A binding site in which charged and nonpolar side chains lie close together poses a double problem: a partner must cover the hydrocarbon without stranding the polar groups it pulls out of water. The target here, an AbiEi antitoxin C-terminal domain-containing protein, presented such a site, spread over helices and loops. The binder was a nanobody of 116 residues.

Target sequence: MAPASPAPPATGPSAAPSAGTASGTAATLARLLAPRTDDGELLVTPADVGGPAAFQALVRSGALRRVWGDVAAPVRVPDTPTLRALAVRAVVPRGTVLAGAAAAWVLCGAPAPRTLDLLHPPGRHRPPPHPGRAPRQAQVLRDETVLVAGVLVTSVQRTALDVATRAGTDDALATLRLLREVCGLDVKAAARSLELRHRWPGRPRARDRLALLLAADDVPV

Starting nanobody sequence: QVQLVESGGGLVQPRGSLRLSCAASGFTSSIILVSWYRQAPGKEREMVSTILIGNGATNYSDSVKGRFTISRDNAKNTVYLHMNSLKPEDTAVYYCNAKTGYGRPWGQGTQVTVSS

In silico complex, binder last:
Amino acid sequence: MAPASPAPPATGPSAAPSAGTASGTAATLARLLAPRTDDGELLVTPADVGGPAAFQALVRSGALRRVWGDVAAPVRVPDTPTLRALAVRAVVPRGTVLAGAAAAWVLCGAPAPRTLDLLHPPGRHRPPPHPGRAPRQAQVLRDETVLVAGVLVTSVQRTALDVATRAGTDDALATLRLLREVCGLDVKAAARSLELRHRWPGRPRARDRLALLLAADDVPV
Amino acid sequence: QVQLVESGGGLVQPRGSLRLSCAASGFTSSIILVSWYRQAPGKEREMVSTILIGNGATNYSDSVKGRFTISRDNAKNTVYLHMNSLKPEDTAVYYCNAKTGYGRPWGQGTQVTVSS
């Protein structure tokens, strides 16, 4: 006597793992940690718990840890690049790349931005307006991106250049330190890459911030 | 991967009590939360209560708050819905649902009828 099931269908397959080998230990670990299951099902939204009031109560009590916006996870679920990317996937349109503070947050757990910086290449349509994202046009090369749980994210090195250029001074240095400590950013290589660029608005500011980080951490032997 | 079986439904008088059980089997360590839903004839399925398996935190819909209690027995892999002060409006098929790392299985449902 088999039970009848009026239930809705099972959830779909998990997001594909990120592509290829990337430089740096933390970037390698992020790819090795790419999901083999539907890790999006580890995320909890207001709909999962009976609405916004219930969701906020569970976050306030510490039963859920907020990941980004109205997306949370149980506190026992590890905070990983894969989980963070899944939390924002619905806000990141195809063909755009998560960048700046948002990329740093996904890759190394820097403070989560309220609004996601996105890059869209020249010759592509600007994404529709959305309060959770701020698209801008910028050239981004294929080797400057990695795929994290189906979301394109700037590489550790490109993220460092964008942060060094665009973030406020204290935030830039703090974020660059995290990229180094957590994701293995090669600061010397990033500084060389910056100087090899044909055109980079804000290069002097980015140069100075990378130099400050090198001076602080390149203790003489 | 996870299977759920509800039991404990039946006919009960107004202001009566009933306890529903949702027994989980299979890969139960993957369960993040369990929710009870109900669906009355001609109405959409609505959430009744949720429990987070890891720490036991709970929430309830406004229509059942103060009357229903959700609880868990992790040793038996079972979640309970203790329904008190039952009203004819609580008449529905009750379903349990789990959110897991591998999907969101449903149970088959158990009928609760509160006579008017």

All structures and binding effects below came from computation rather than experiment. Residues are numbered sequentially along each chain, not by an antibody scheme. Each step made one mutation in the parent, the best design up to that point.

## Step 1: N55G

According to the model, N55G likely diminished binding. The nanobody's Asn55, in CDR2, had rested against target Ala63, whereas glycine made no stable contact. The binder shifted, and its Arg104 lost a salt bridge to target Glu41. Removing the side chain probably took away a support for CDR2, and the starting design remained the parent.

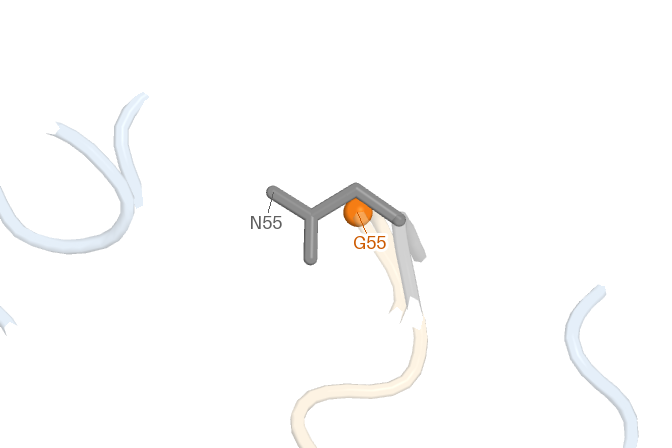
N55G, with the old binder laid onto the new pose and no target residue near enough to draw; close-ups show old side chains in gray, new ones in orange and target residues in blue. Only one of the repeated predictions is pictured each time, with dashes for its possible hydrogen bonds; the discussion ignores those that don't recur across predictions.

## Step 2: T50K

When introduced into this binder, T50K was predicted to impair binding severely. Thr50 of CDR2 had only grazed target Asp48 and Val49, and with lysine no reliable complex could be modelled. A nearby acid might seem to invite a cation, but the long side chain may have lacked room. The mutation was discarded.

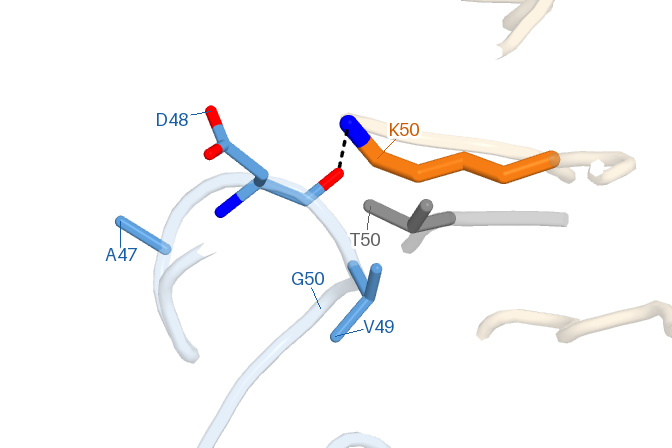
T50K beside target Ala47, Asp48, Val49 and Gly50.

## Step 3: T100S

For the T100S variant, the interface was computed to bind better. Threonine and serine at this CDR3 position both just brushed target Glu41. Elsewhere in the binder, Phe27 gained contact with target Ala34, while Lys99 lost a hydrogen bond to the Glu41 backbone. Dropping the branching methyl group may have eased the loop's fit. This variant became the parent.

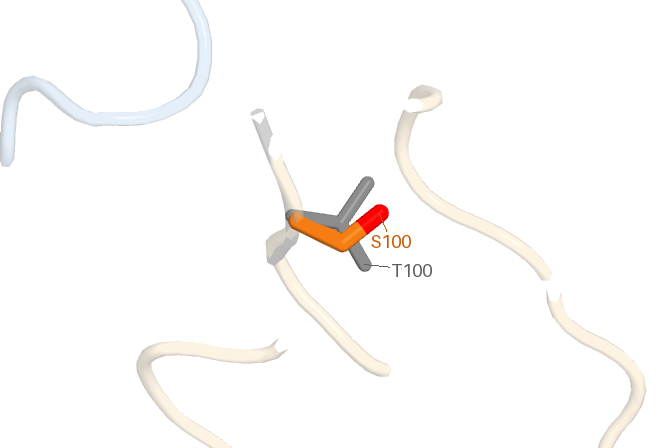
T100S, with the old binder laid onto the new pose and no target residue near enough to draw.

## Step 4: G103S

The prediction for G103S was roughly affinity-neutral. Neither residue at this CDR3 position engaged the target steadily, yet the binder moved. Its Tyr37 reached target Gly50 and its Asn59 reached Leu58, while Phe27, Ile31 and Ile32 lost contacts with target Ala34, Arg76 and Pro74, respectively. The changes apparently offset each other, and the parent was kept.

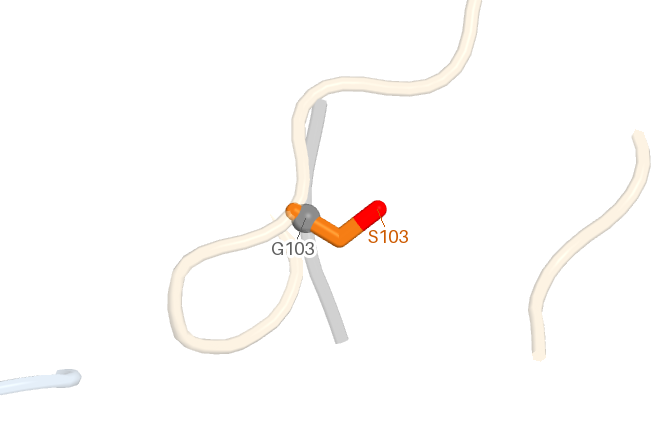
G103S, with the old binder superposed on the new pose and no target residue in drawing range.

## Step 5: L52F

The model indicated that L52F likely weakened binding greatly. Leu52 of CDR2 had nestled against target Ala63 and Leu64, and phenylalanine gave no dependable binding geometry. Both side chains are hydrophobic, which suggests that the larger, flat ring was the wrong shape for this patch. Leucine was retained.

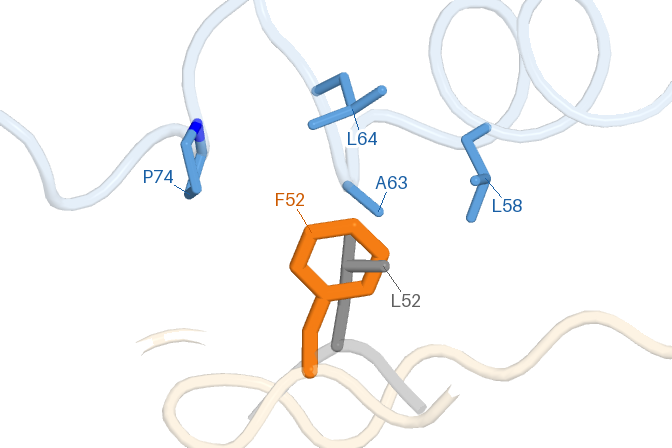
L52F with target Leu58, Ala63, Leu64 and Pro74.

## Step 6: A57V

Placed in the parent, A57V sharply impaired predicted binding and was rejected. Ala57 of CDR2 had lightly touched target Leu58 and Ala63, and valine packed against both. However, binder Asn55 lost its contact with Ala63 and Ile31 its hydrogen bond to target Arg76, although Lys99 regained its bond to the Glu41 backbone. The added bulk may have pushed neighboring residues out of place.

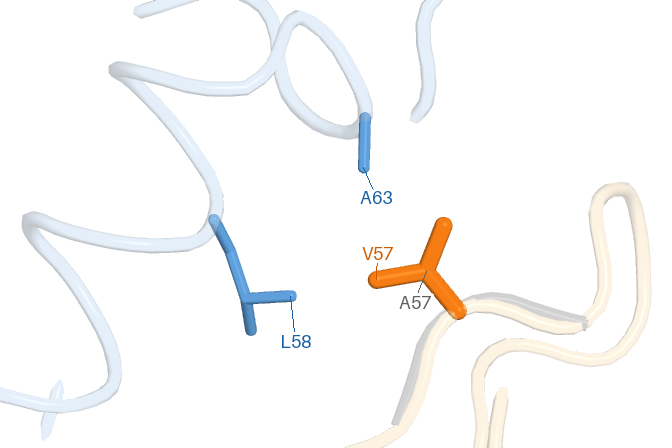
A57V near target Leu58 and Ala63, with the old binder laid onto the new pose.

## Step 7: G54M

The G54M variant was expected to bind worse. Gly54 of CDR2 had hardly reached target Arg76, whereas methionine lay against it. Meanwhile, binder Ile31 lost its backbone hydrogen bond to that arginine, and Lys99 lost its salt bridge to target Glu41. Nonpolar contact alone apparently did not repay these losses, and the parent stood.

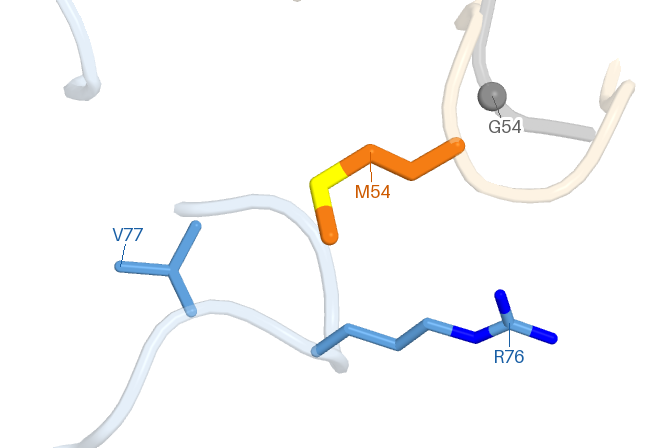
G54M beside target Arg76 and Val77.

## Step 8: K99V

K99V was predicted to be strongly affinity-reducing. Lys99 of CDR3 had packed against target Glu41 and Asp48, formed salt bridges with both, and hydrogen-bonded to the backbone of Leu43. Short, uncharged valine can supply none of these polar interactions, which probably explains why no credible complex emerged. Lysine stayed.

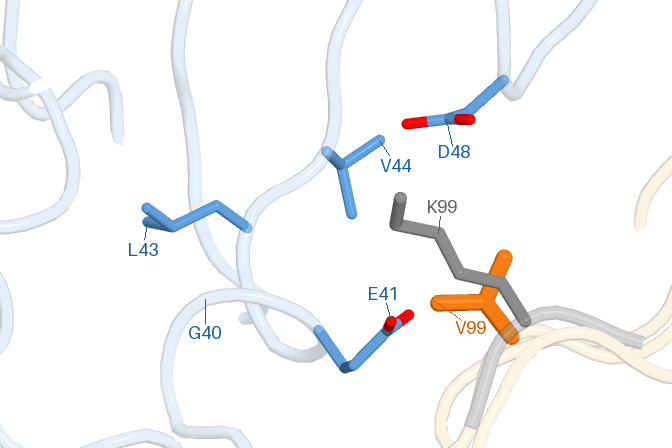
K99V with target Gly40, Glu41, Leu43, Val44 and Asp48.

## Step 9: Y102F

By the model's account, Y102F likely had little effect on binding. Tyr102 of CDR3 had lain along target Pro35, Arg36 and Thr37, and phenylalanine kept the contacts with Pro35 and Thr37. Binder Phe27 also came away from target Ala34. The hydroxyl group thus seemed dispensable, but removing it offered no advantage, so tyrosine remained.

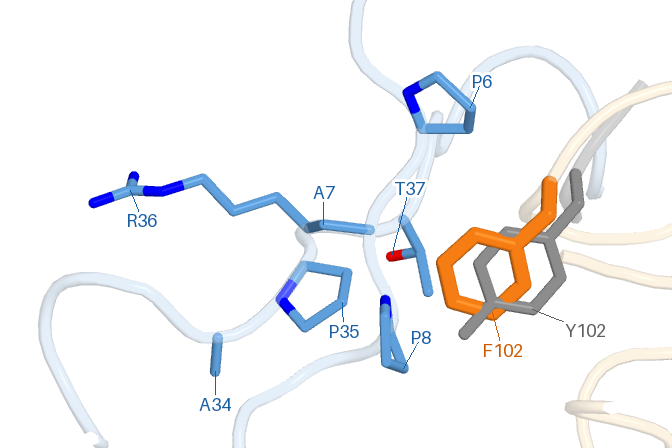
Y102F with target Pro35, Arg36, Thr37 and neighboring residues.

## Step 10: G103H

Introducing G103H left predicted binding about the same. Like serine, histidine found no lasting partner, and the binder shifted with the same losses at Phe27, Ile31 and Ile32. In exchange, its Asn59 touched target Leu58, and its Tyr102 packed against and hydrogen-bonded to target Asp38. Position 103 seemed to influence placement more than predicted affinity, and the parent was unchanged.

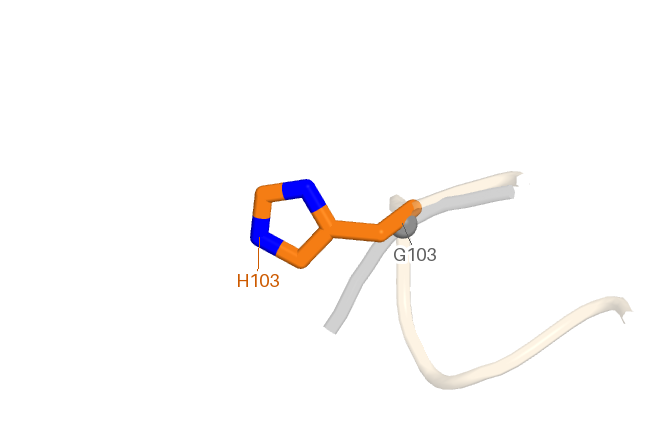
G103H, with the old binder laid onto the new pose and no target residue near enough to draw.

## Step 11: N59H

For the N59H variant, the modelled interface bound worse. Asn59 of CDR2 had hydrogen-bonded to the backbone of target Val49 and packed against Ala54; histidine kept only the packing. In CDR3, Lys99 gained contact with target Leu43 and Arg104 lost packing against Glu41. The ring probably could not reproduce the amide's hydrogen-bond geometry, so asparagine was kept.

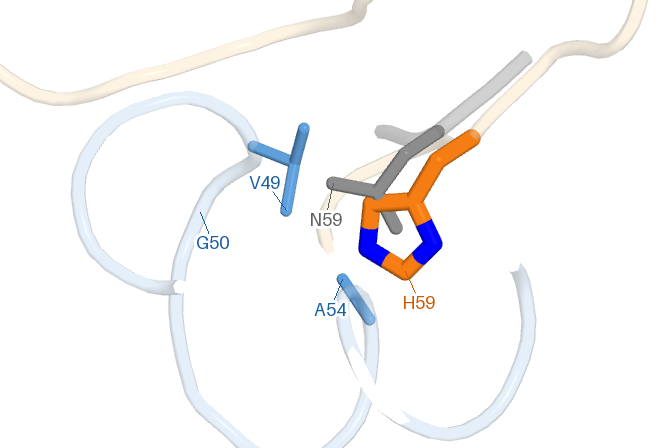
N59H beside target Val49, Gly50 and Ala54.

## Step 12: K99R

The computed effect of K99R was strongly affinity-reducing. Arginine hydrogen-bonded to the backbones of target Glu41 and Leu43 and paired with Asp48, but lacked lysine's salt bridge to Glu41 and its packing against Asp48. The binder shifted, gaining a bond from Tyr102 to target Pro35 and losing the contact between Phe27 and Ala34. Together with K99V, this rejected mutation suggested that the site required lysine's shape as well as its charge.

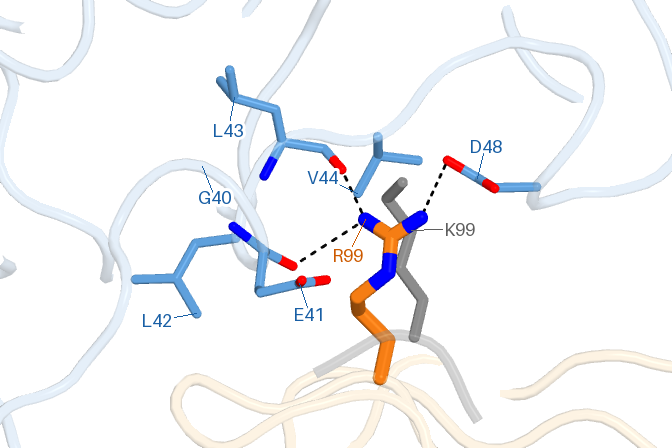
K99R with target Gly40, Glu41, Leu42, Leu43, Val44 and Asp48.

## Step 13: R104Y

According to the model, R104Y likely diminished binding greatly. Arg104 of CDR3 had packed against target Glu41 and formed a salt bridge with Asp48; tyrosine preserved only the packing. Binder Lys99 also lost its bridge to Glu41, and Tyr102 its contact with target Thr37. The two acids appeared to need a second cation, and arginine was retained.

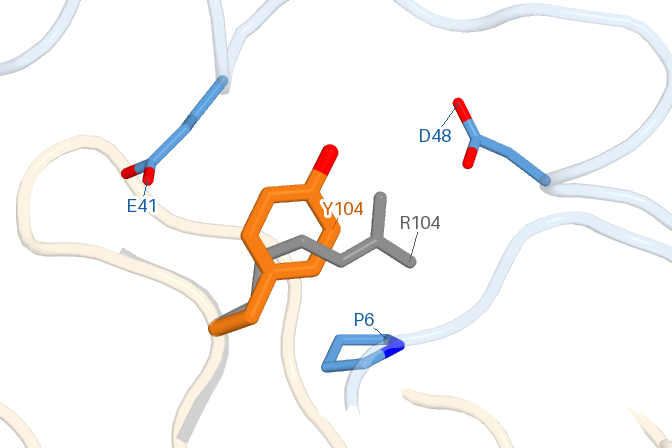
R104Y near target Pro6, Glu41 and Asp48, with the old binder laid onto the new pose.

## Step 14: G101E

In this binder, G101E was predicted to impair binding. Gly101 of CDR3 had made a backbone-to-backbone hydrogen bond with target Asp38, which glutamate kept while adding contact with Leu42. Binder Lys99 regained its bond to the target's Glu41 backbone, but Phe27 and Arg104 lost packing. A carboxylate so near Asp38 and Glu41 may have been repelled. Glycine stayed.

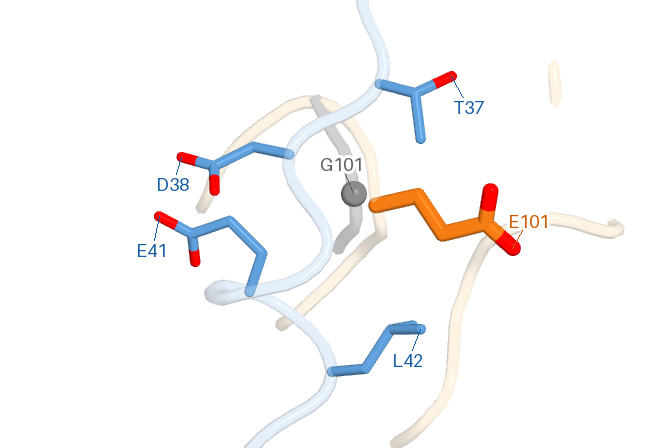
G101E with target Thr37, Asp38, Glu41 and Leu42.

## Step 15: I32V

The I32V variant was computed to bind much as the parent did. Valine, one carbon smaller, preserved this CDR1 residue's packing against target Leu42 and Pro74. Binder Tyr102 gained a hydrogen bond to the backbone of target Pro35, while Phe27 and Ile31 lost their contacts. Either branched side chain seemed adequate, and isoleucine was kept.

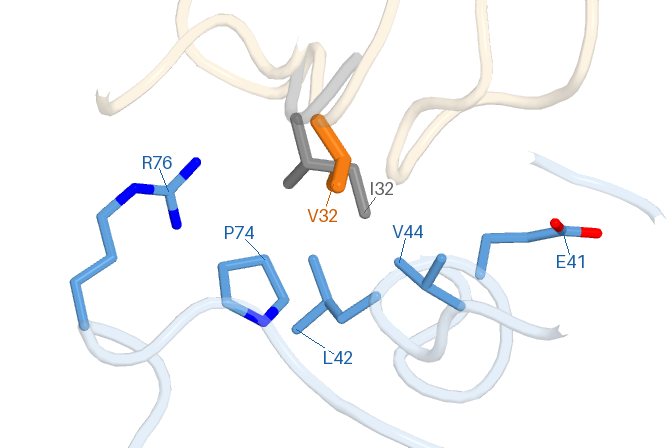
I32V with target Glu41, Leu42, Val44, Pro74 and Arg76.

## Step 16: T58S

The prediction for T58S was essentially affinity-neutral. Neither threonine nor serine at this CDR2 position made sustained contact with the target, and nothing changed elsewhere in the interface, as is reasonable for a conservative exchange away from the contact surface. The parent was retained.

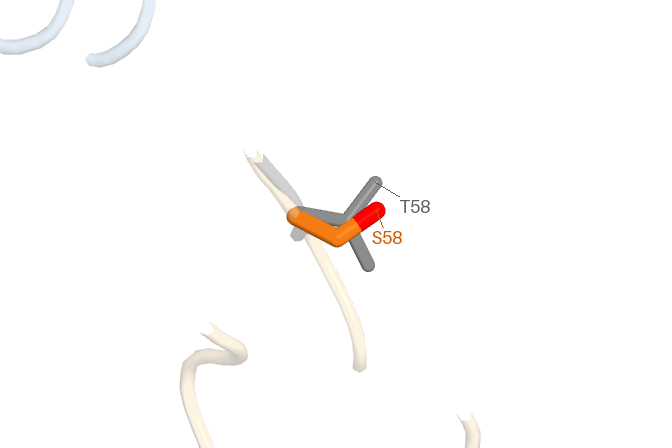
T58S, with the old binder superposed on the new pose and no target residue in drawing range.

## Step 17: S100G

The model suggested that S100G likely enhanced binding. Ser100 had brushed only target Glu41, whereas glycine lightly touched Asp38, Glu41 and Leu42. The binder shifted, with Phe27 leaving target Ala34 and Lys99 losing its salt bridge to Glu41, so the contacts did not explain the gain. The trend from threonine through serine to glycine hinted that a smaller, more flexible residue let CDR3 settle better. This variant became the parent.

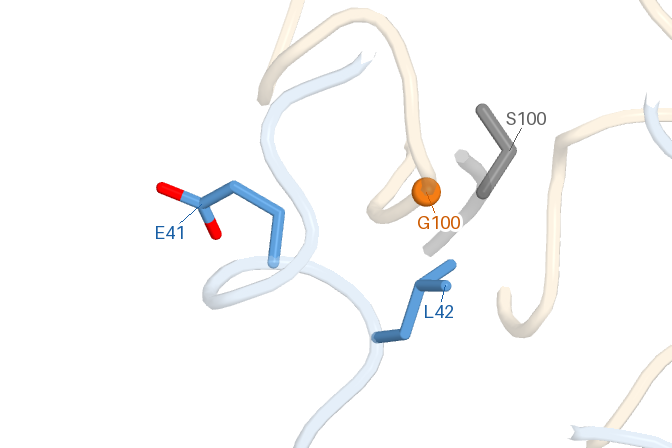
S100G beside target Glu41 and Leu42.

## Step 18: G54E

When introduced into this parent, G54E improved predicted binding and was adopted. Where glycine had only grazed target Arg76, glutamate packed against Pro74, Val75 and Arg76 and hydrogen-bonded to the backbones of the last two. As the binder shifted, its Asn55 bonded to the backbone of target Ala63, Gln1 reached Pro35, and Lys99 recovered its salt bridge to Glu41. The backbone hydrogen bonds probably distinguished glutamate from methionine, although the two were tested in different parents.

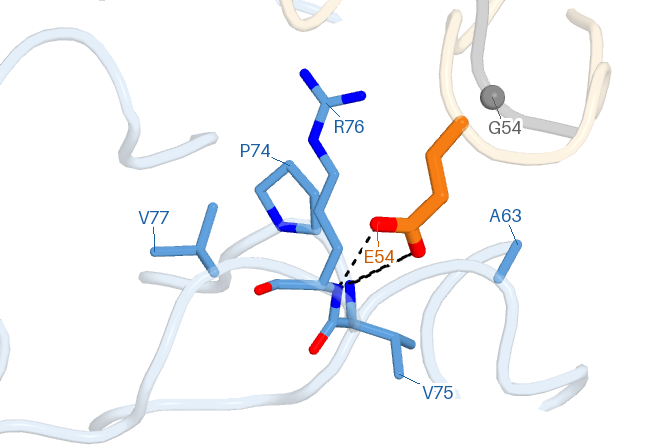
G54E with target Ala63, Pro74, Val75, Arg76 and Val77.

## The resulting design

The best design overall was G54E/T100G, with position 100 reached by way of serine. Its interface was modelled with confidence, and it was predicted to bind far better than the starting nanobody.

Final nanobody sequence: QVQLVESGGGLVQPRGSLRLSCAASGFTSSIILVSWYRQAPGKEREMVSTILIENGATNYSDSVKGRFTISRDNAKNTVYLHMNSLKPEDTAVYYCNAKGGYGRPWGQGTQVTVSS

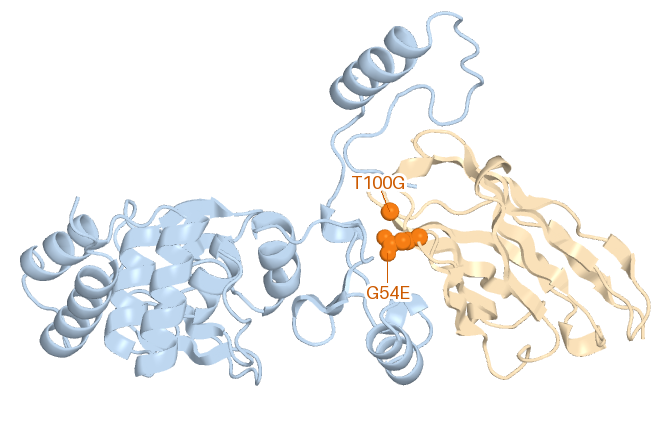
The whole final complex, with the target in pale blue, the binder in pale orange and the G54E/T100G positions as orange spheres.

## What the target asked of a binder

The predictions favored two cations in CDR3, Lys99 and Arg104, facing target Glu41 and Asp48; even arginine was a poor substitute for the lysine. They also favored glycine at binder positions 100 and 101, beside the target loop bearing Asp38, and accepted either tyrosine or phenylalanine at 102 against Pro35 and Thr37.

In CDR2, the preferred polar side chains bonded to the target's backbone: Glu54 to Val75 and Arg76, Asn55 to Ala63, and Asn59 to Val49. The target's nonpolar patches suited modest aliphatic residues, with Leu52 against Ala63 and Leu64, and isoleucine or valine at binder position 32 against Leu42 and Pro74. Binder positions 58 and 103 tolerated the substitutions tried.

The predictions argued against enlarging Thr50, Leu52 or Ala57, stripping the side chain from Asn55, removing either CDR3 charge, or placing an acid at position 101. Extra packing alone did not help at 54, 57 or 101. The one enlargement the model favored also supplied hydrogen bonds to the target's backbone.